The starting design was a 64-residue minibinder directed at TsaE, a tRNA threonylcarbamoyladenosine biosynthesis protein from Candidatus Moranbacteria.

Target sequence: MTETHTTQSTEETRALGKTLAGTILPGTLLCLTGELGAGKTTLVQGLLEGLGAERPYVSPTFVIMKQYELFVSSVTGVKRIYHADAYRVGSKDFTEIGFTEWCADRDGLVILEWPERIADILPEKRIDITLTSLSETEREIRIN

Starting design: ISEEEIRRGYRLIKVIFLDDEGYGFTFKAVLSPEDRKEYGKAEDVEEMKEFMYRKGELLRIFRR

Structure prediction before any mutation:
């Protein structure tokens, strides 16, 4: 089942992330695909805000993973968030730093940018989100 | 980190960085309420790295 959303601005993309935070179950792997500038980081900022994660929300490209511990569980029960970016490293590195364990955390949510870089180790059960630029300000966000 | 520490405002964080040479560093920190305020002021990756080098426990280096 595919959901498709269109946003007209950075603010709308962030708001979509905030809305999605209210429905995401613990134990989920979210895989975000899209070109640089397609809005992946903006969507994640909205997700983190909606889940109640404490700032700072650092740019993911130079940070391979940041773990957020939630003071209050999300409405769906998420207690921990692993925000990871595979742009600069590969599957071997991700395995060594704990990717399999992050995905196995029943209280956790894994948000992975650039999942195609580690496609060979991705679990079959996951949610794929594809962001596409439709214009300078418009984005299409497809959730499968 | 214990439930008592969480209730007192302490938080566990873990961050994994790359340096300019491609080495990865895994840091863990248990942040006091005061440390959380300082950490929350970080404006970019370099400020966050500096904070973790000073306050964090280095767990792992990879990608030699």
């Amino acid at each position: 089942m595919t959901e498709t959303h269109t946003t007209q601005s950075t603010e709308e993309t962030r708001a979509l992330g905030k809305t999605l935070a209210g429905t995401i179950l613990p134990g989920t792997l979210l895989c975000l695909t899209g070109e640089l500038g397609a809005g992946k980081t903006t969507l994640v900022q909205g997700l983190l805000e909606g889940l109640g994660a404490e700032r700072p929300y650092v740019s993911p490209t130079f940070v391979i993973m940041k773990q957020y511990e939630l003071f209050v569980s999300s409405v769906t029960g998420v207690k921990r968030i692993y925000h990871a970016d595979a742009y600069r490293v590969g599957s071997k590195d991700f395995t060594e730093i704990g990717f399999t364990e992050w995905c196995a955390d029943r209280d956790g949510l894994v948000i992975l940018e650039w999942p195609e870089r580690i496609a060979d180790i991705l679990p079959e059960k996951r949610i794929d989100i594809t962001l596409t630029s439709l214009s300078e300000t418009e984005r299409e966000i497809r959730i499968n | 980190i214990s439930e008592e520490e969480i209730r007192r405002g302490y938080r566990l964080i873990k961050v994994i960085f790359l340096d300019d040479e491609g080495y990865g560093f895994t840091f863990k920190a248990v942040l006091s309420p005061e440390d959380r305020k300082e950490y929350g002021k970080a404006e970019d990756v370099e400020e966050m790295k500096e904070f973790m080098y000073r306050k964090g426990e280095l767990l792992r280096i990879f990608r030699r």

All structures and outcomes here were computed by structure prediction, and none was measured in an assay.

The binder's first strand lay along a target strand, with K14, I16 and L18 making backbone hydrogen bonds to the stretch from target F62 to Q67. Binder I16 also rested against target I64, M65, I97 and W102. To one side, the second helix met target E54, P56 and K66. To the other, the third strand reached a target helix bearing D93, E96 and I97.

## Variant 1

The first edits were G to F at position 24, in the second strand, and D to T at position 44, in a loop. Neither original residue had consistently touched the target. Predicted binding was much stronger, and this became the working design. F24 lay against target I64, V89, D93 and I97, while T44 stayed clear. The ring probably filled a vacant, largely nonpolar site, although the edits were not tested separately.

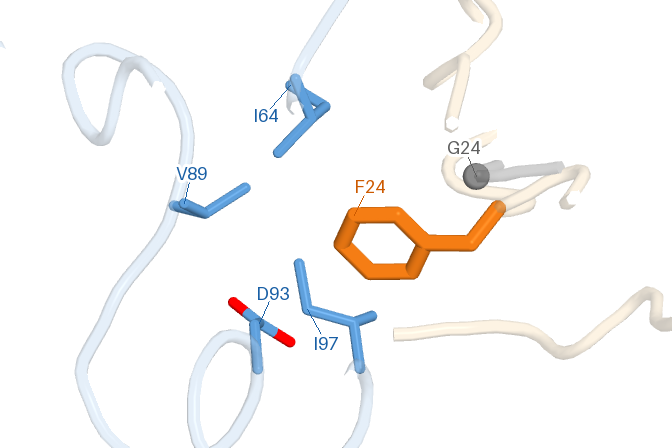
G to F at position 24 beside target I64, V89, D93 and I97, with the old side chain gray, the new one orange and target residues blue. Dashes in these pictures mark polar contacts in a single prediction; the text goes by what most predictions agree on, which may be fewer bonds.

## Variant 2

This variant combined L to Y at position 18 with R to M at position 64, the binder's last residue. L18 had touched target F62, I64 and R88, and R64 had formed a salt bridge with target D93. It scored far below the working design. The model could not place it reliably, so contacts offered no explanation.

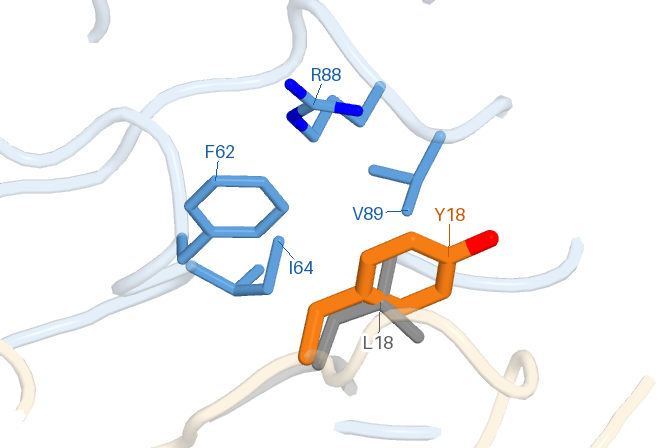
L to Y at position 18, with target F62, I64, R88 and V89.

## Variant 3

L to Y at position 18 was joined by F to Y at position 24 and F to K at position 62, in the third strand. L18 and F24 had both met target I64, while binder F62 had covered target E96 and I97. Predicted affinity fell sharply. Y18 kept the backbone pairing, Y24 hydrogen-bonded to target D93 but left V89, and K62 only grazed target E96. Reduced nonpolar packing may have contributed.

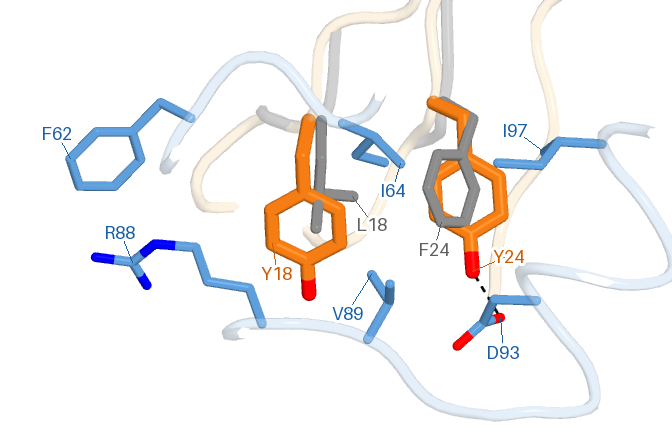
F to Y at position 24 and L to Y at position 18, with target F62, I64, R88, V89, D93 and I97.

## Variant 4

The edits were R to F at position 11 and F to I at position 17, both in the first strand, and F to Y at position 62. On the target, R11 had touched F71, F17 had met V63, and binder F62 had covered E96 and I97. Predicted affinity rose greatly, and all three edits were carried forward. F11 lay on target E54, I17 spanned target F62 and V63, and Y62 added a hydrogen bond to target D93. Any of these could have helped.

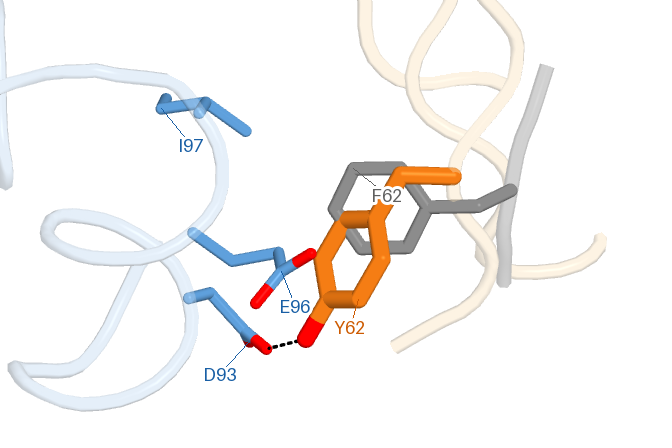
F to Y at position 62, with target D93, E96 and I97.

## Variant 5

I to M at position 16 accompanied F to Y at position 24. I16 had rested on target M65, I97 and W102, and F24 on target I64, V89, D93 and I97. Predicted binding was much weaker. M16 no longer reached target W102, and Y24 hydrogen-bonded to target D93 while losing I64 and V89. The polar bond apparently did not make up for the lost packing.

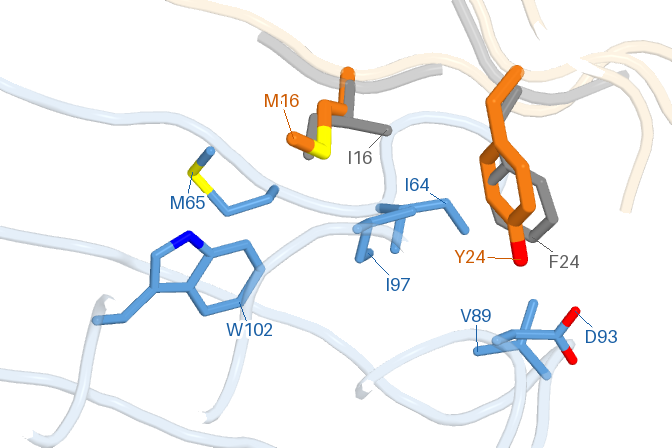
I to M at position 16 and F to Y at position 24, with target I64, M65, V89, D93, I97 and W102.

## Variant 6

Two loop edits, I to V at position 1 and Y to R at position 10, came with F to R at position 24. I1 and, faintly, Y10 had touched target F71, while F24 had occupied the site around target V89 and I97. By the model, this variant was far less likely to bind. V1 and R10 made no lasting contact. R24 formed salt bridges with target D93 and E96 but left V89 and I97, suggesting that charge pairing was a poor substitute for the ring.

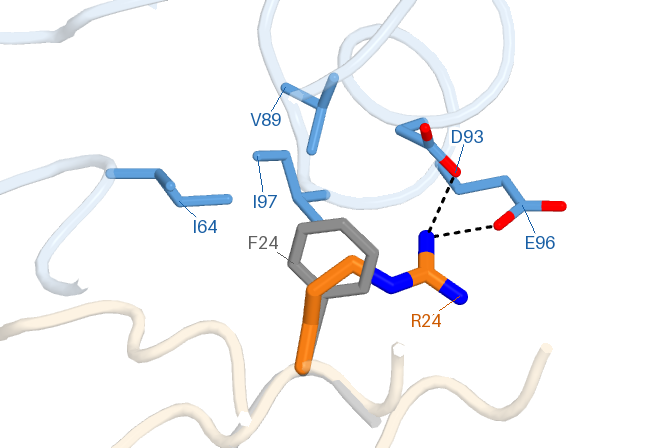
F to R at position 24, with target I64, V89, D93, E96 and I97.

## Variant 7

The N-terminus received I to M at position 1 and S to T at position 2. Only I1 had touched the target, at F71. Predicted binding was essentially unchanged, and neither edit was kept. Both new residues stayed off the target, so that terminal contact probably mattered little.

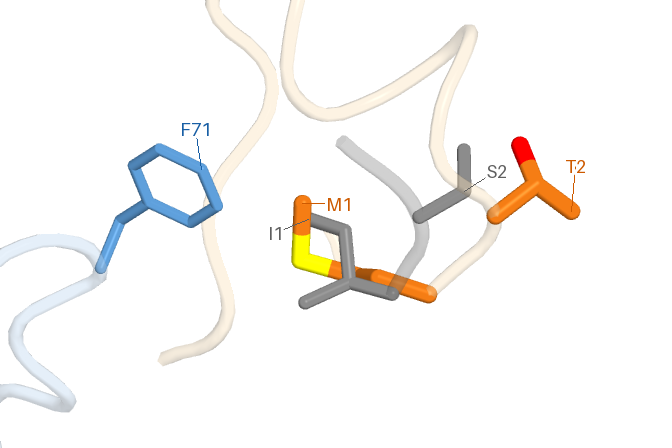
I to M at position 1 and S to T at position 2, with target F71.

## Variant 8

This variant carried F to L at position 11, Y to F at position 39 in the second helix, and E to M at position 43 in a loop. F11 had met target E54, Y39 had lain on target P56 and K66, and E43 had brushed target F62. It scored about level with the working design and was set aside. L11 and M43 repeated the old contacts, while F39 exchanged target K66 for V58. The hydroxyl of Y39 seemed dispensable.

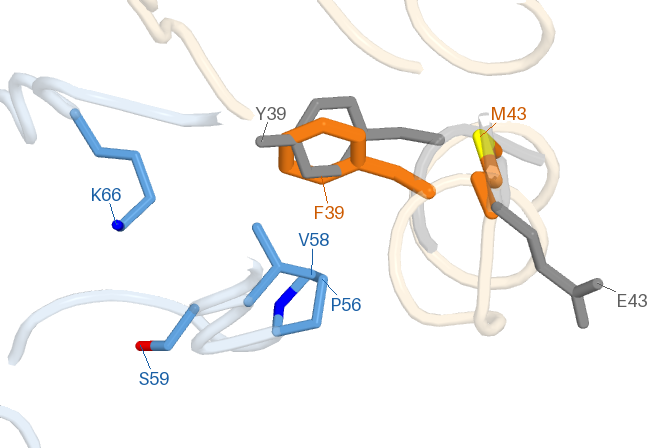
Y to F at position 39 and E to M at position 43, with target P56, V58, S59 and K66.

## Variant 9

The edits were I to L at position 17, R to A at position 60 in the third strand, and R to V at position 64. I17 had touched target F62 and V63. R60 had bonded to the backbone of target E96, and R64 to target D93 and the R88 backbone. Together the edits were expected to reduce affinity. L17 kept only target V63, A60 lost contact, and V64 met target D93 without a salt bridge. Either the lost polar bonds or the thinner packing could have been responsible.

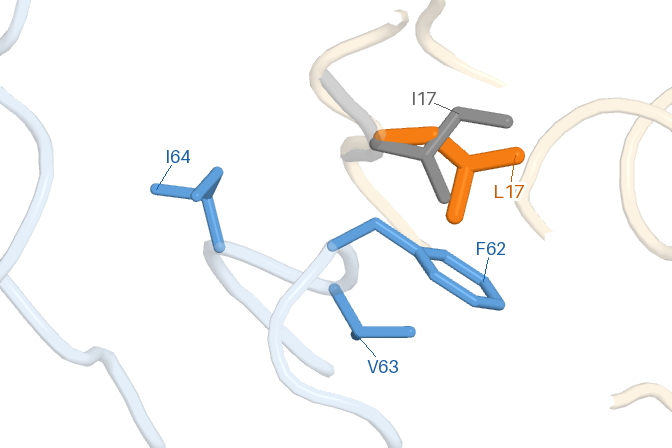
I to L at position 17, with target F62, V63 and I64.

## Variant 10

V to Y at position 15, in the first strand, was combined with F to Y at position 24 and V to F at position 45, in the third helix. V15 had touched target K66, F24 the site around target V89, and V45 target F62. The variant scored far below the working design. Y15 added target V63, F45 stayed on target F62, and Y24 kept all of F24's partners while hydrogen-bonding to target D93. Lost contacts therefore did not explain the result. A cost of partly burying the hydroxyl would fit every Y24 variant, though none isolated it.

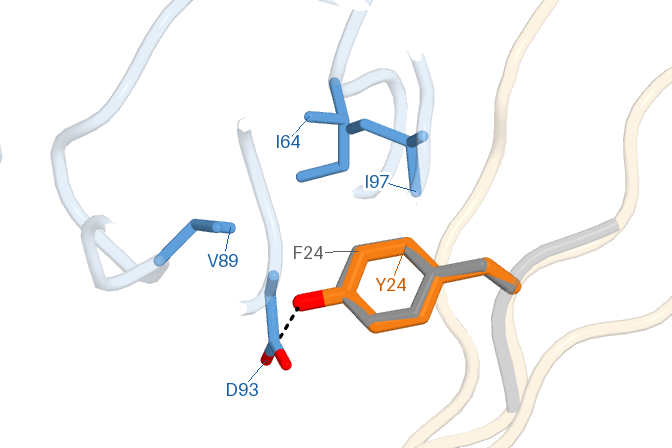
F to Y at position 24, with target I64, V89, D93 and I97.

## Variant 11

F to R at position 11 and Y to Q at position 39 replaced rings that had rested on target E54 and on target P56 and K66, respectively. Predicted affinity held about steady, and the working design was retained. R11 formed a salt bridge with target E54, and Q39 kept target P56 while hydrogen-bonding to K66. These positions appeared to tolerate polar side chains.

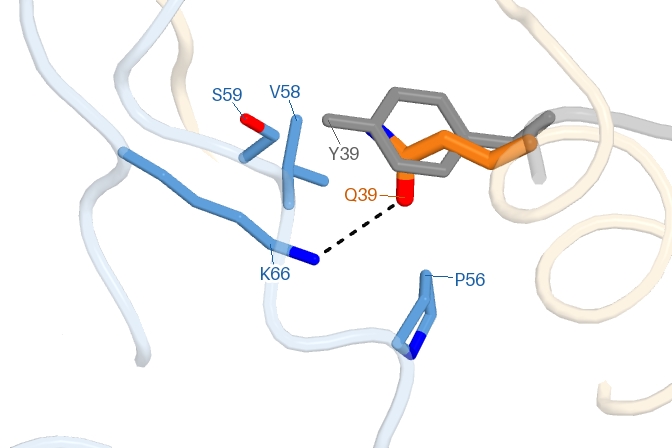
Y to Q at position 39, with target P56, V58, S59 and K66.

## Variant 12

Next came L to K at position 18, V to F at position 45 and R to H at position 64. The old side chains had engaged target I64, F62 and D93, respectively. Predicted binding was about the same, and the edits were not adopted. K18 preserved the backbone pairing and the contact with target I64, plausibly through its aliphatic stem. F45 remained on target F62, and H64 held target D93 by a hydrogen bond.

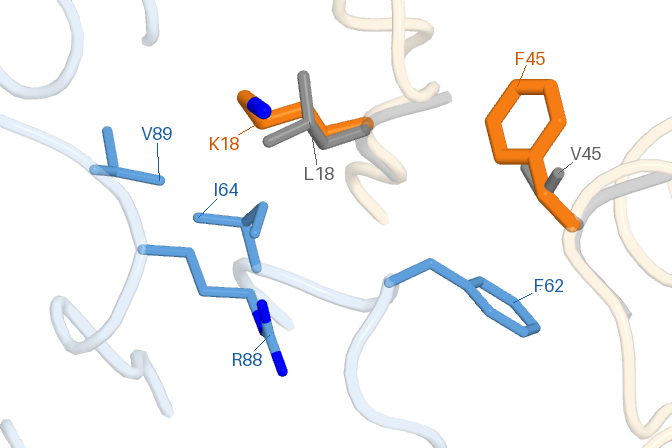
L to K at position 18 and V to F at position 45, with target F62, I64, R88 and V89.

## Variant 13

The edits were I to L at position 16, T to L at position 44 and Y to H at position 62. I16 had contacted target M65, I97 and W102, T44 had skimmed target F62, and Y62 had covered target D93, E96 and I97. The model rated this variant much less likely to bind. No dependable arrangement of the complex emerged, leaving the cause unresolved.

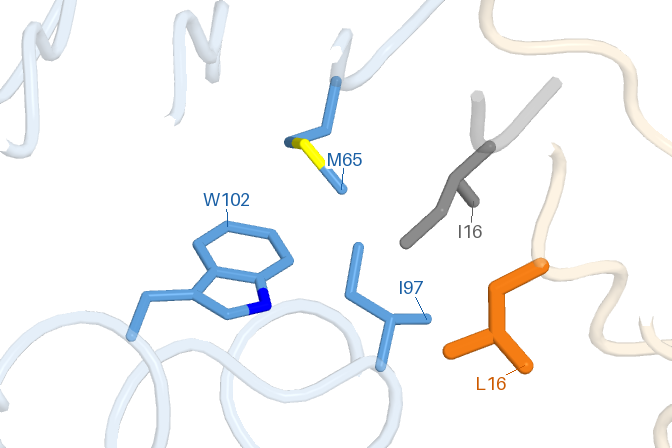
I to L at position 16, with the variant laid onto the working design's pose beside target M65, I97 and W102.

## Variant 14

R to L at position 36, in the second helix, was paired with Y to L at position 62. R36 had formed a salt bridge with target E54, and Y62 a hydrogen bond with target D93. Predicted affinity hardly moved, and the working design stood. L36 settled against target R55 and P56, while L62 lightly touched target E96 and I97. Neither polar bond seemed essential, although the new packing may have offset their loss.

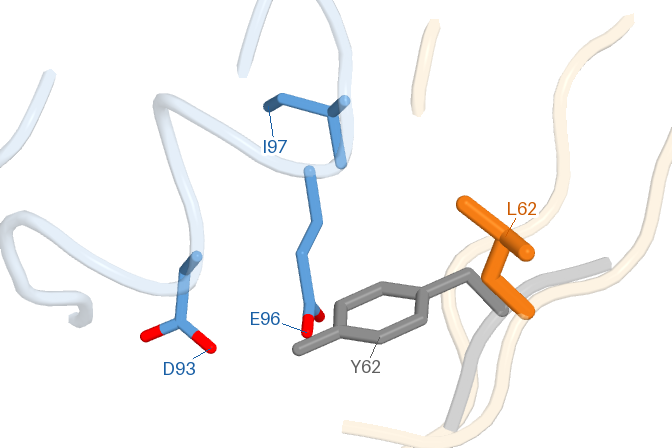
Y to L at position 62, with target D93, E96 and I97.

## Variant 15

I to Y at position 13, in the first strand, came with Y to L at position 62. I13 had touched only target K66, and Y62 had met target D93, E96 and I97. Predicted binding was stronger, and this became the working design. Y13 lay against target P56, K66 and Y68 and hydrogen-bonded to the backbone of target E54 and R55. Nearby, binder F11 gained target A53, Y68 and E69, while L62 rested on target I97. Y13 was the likelier source of the gain, since L62 had also appeared in a neutral variant.

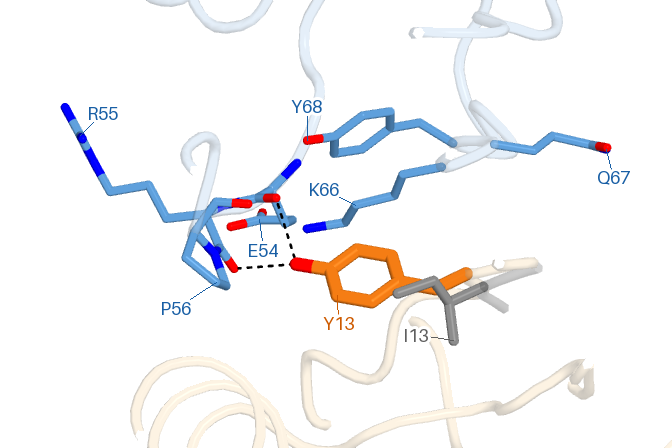
I to Y at position 13, with target E54, R55, P56, K66, Q67 and Y68.

## Variant 16

Y to R at position 13 accompanied I to M at position 16. Y13 had sat among target P56, K66 and Y68, and I16 among target M65, I97 and W102. The variant scored on a par with the working design and was not kept. R13 bonded to the backbone of target E54 and P56 and touched Y68, while M16 retained the partners of I16. Both apparently filled similar roles to the residues they replaced.

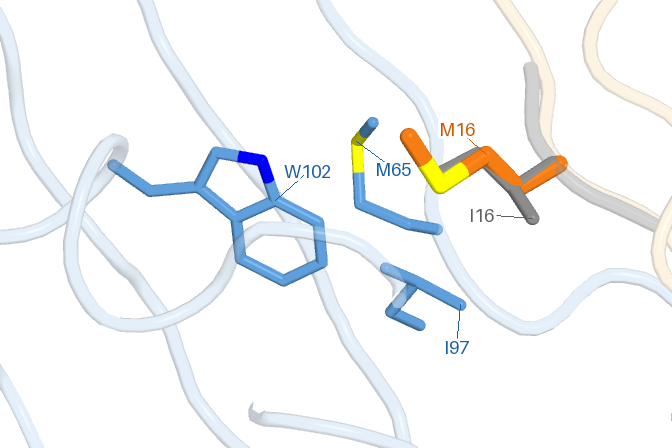
I to M at position 16, with target M65, I97 and W102.

## The final design and the target's preferences

Variant 15 was the best overall, with far stronger predicted binding than the start. It differed from the starting design by F11, Y13, I17, F24, T44 and L62.

Final design: ISEEEIRRGYFLYKVIILDDEGYFFTFKAVLSPEDRKEYGKAETVEEMKEFMYRKGELLRILRR

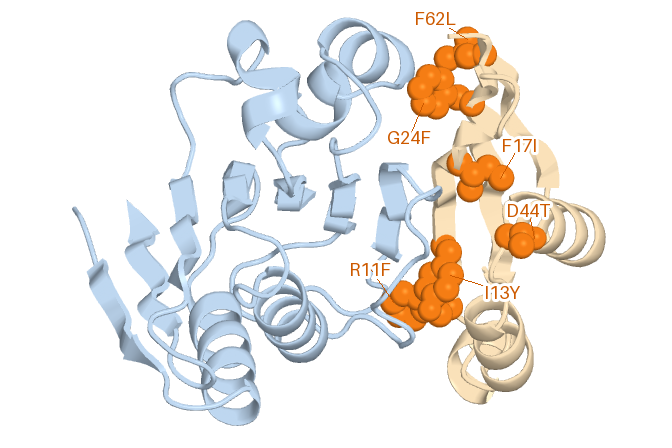
The final complex, with the target pale blue, the binder pale orange and side chains that differ from the start as orange spheres.

The predictions favored a binder strand paired through positions 12, 14, 16 and 18 with the target backbone between F62 and E69. Beside it, they favored phenylalanine at position 24 over target I64, V89 and I97, and a nonpolar side chain at position 16 reaching target M65, I97 and W102. Position 13 appeared to suit a large side chain, tyrosine or arginine, able to hydrogen-bond to the target backbone near E54. Position 62 accepted tyrosine or leucine against target I97, position 64 accepted arginine or histidine facing target D93, and positions 1, 11, 36 and 39 were permissive.

The predictions argued most consistently against tyrosine or arginine at position 24, despite the nearby acidic target residues. Tyrosine at 18, leucine at 16, lysine or histidine at 62, and removal of both arginines at 60 and 64 also appeared only in variants with weaker predicted binding. All of these came with other edits, so their individual costs remained uncertain.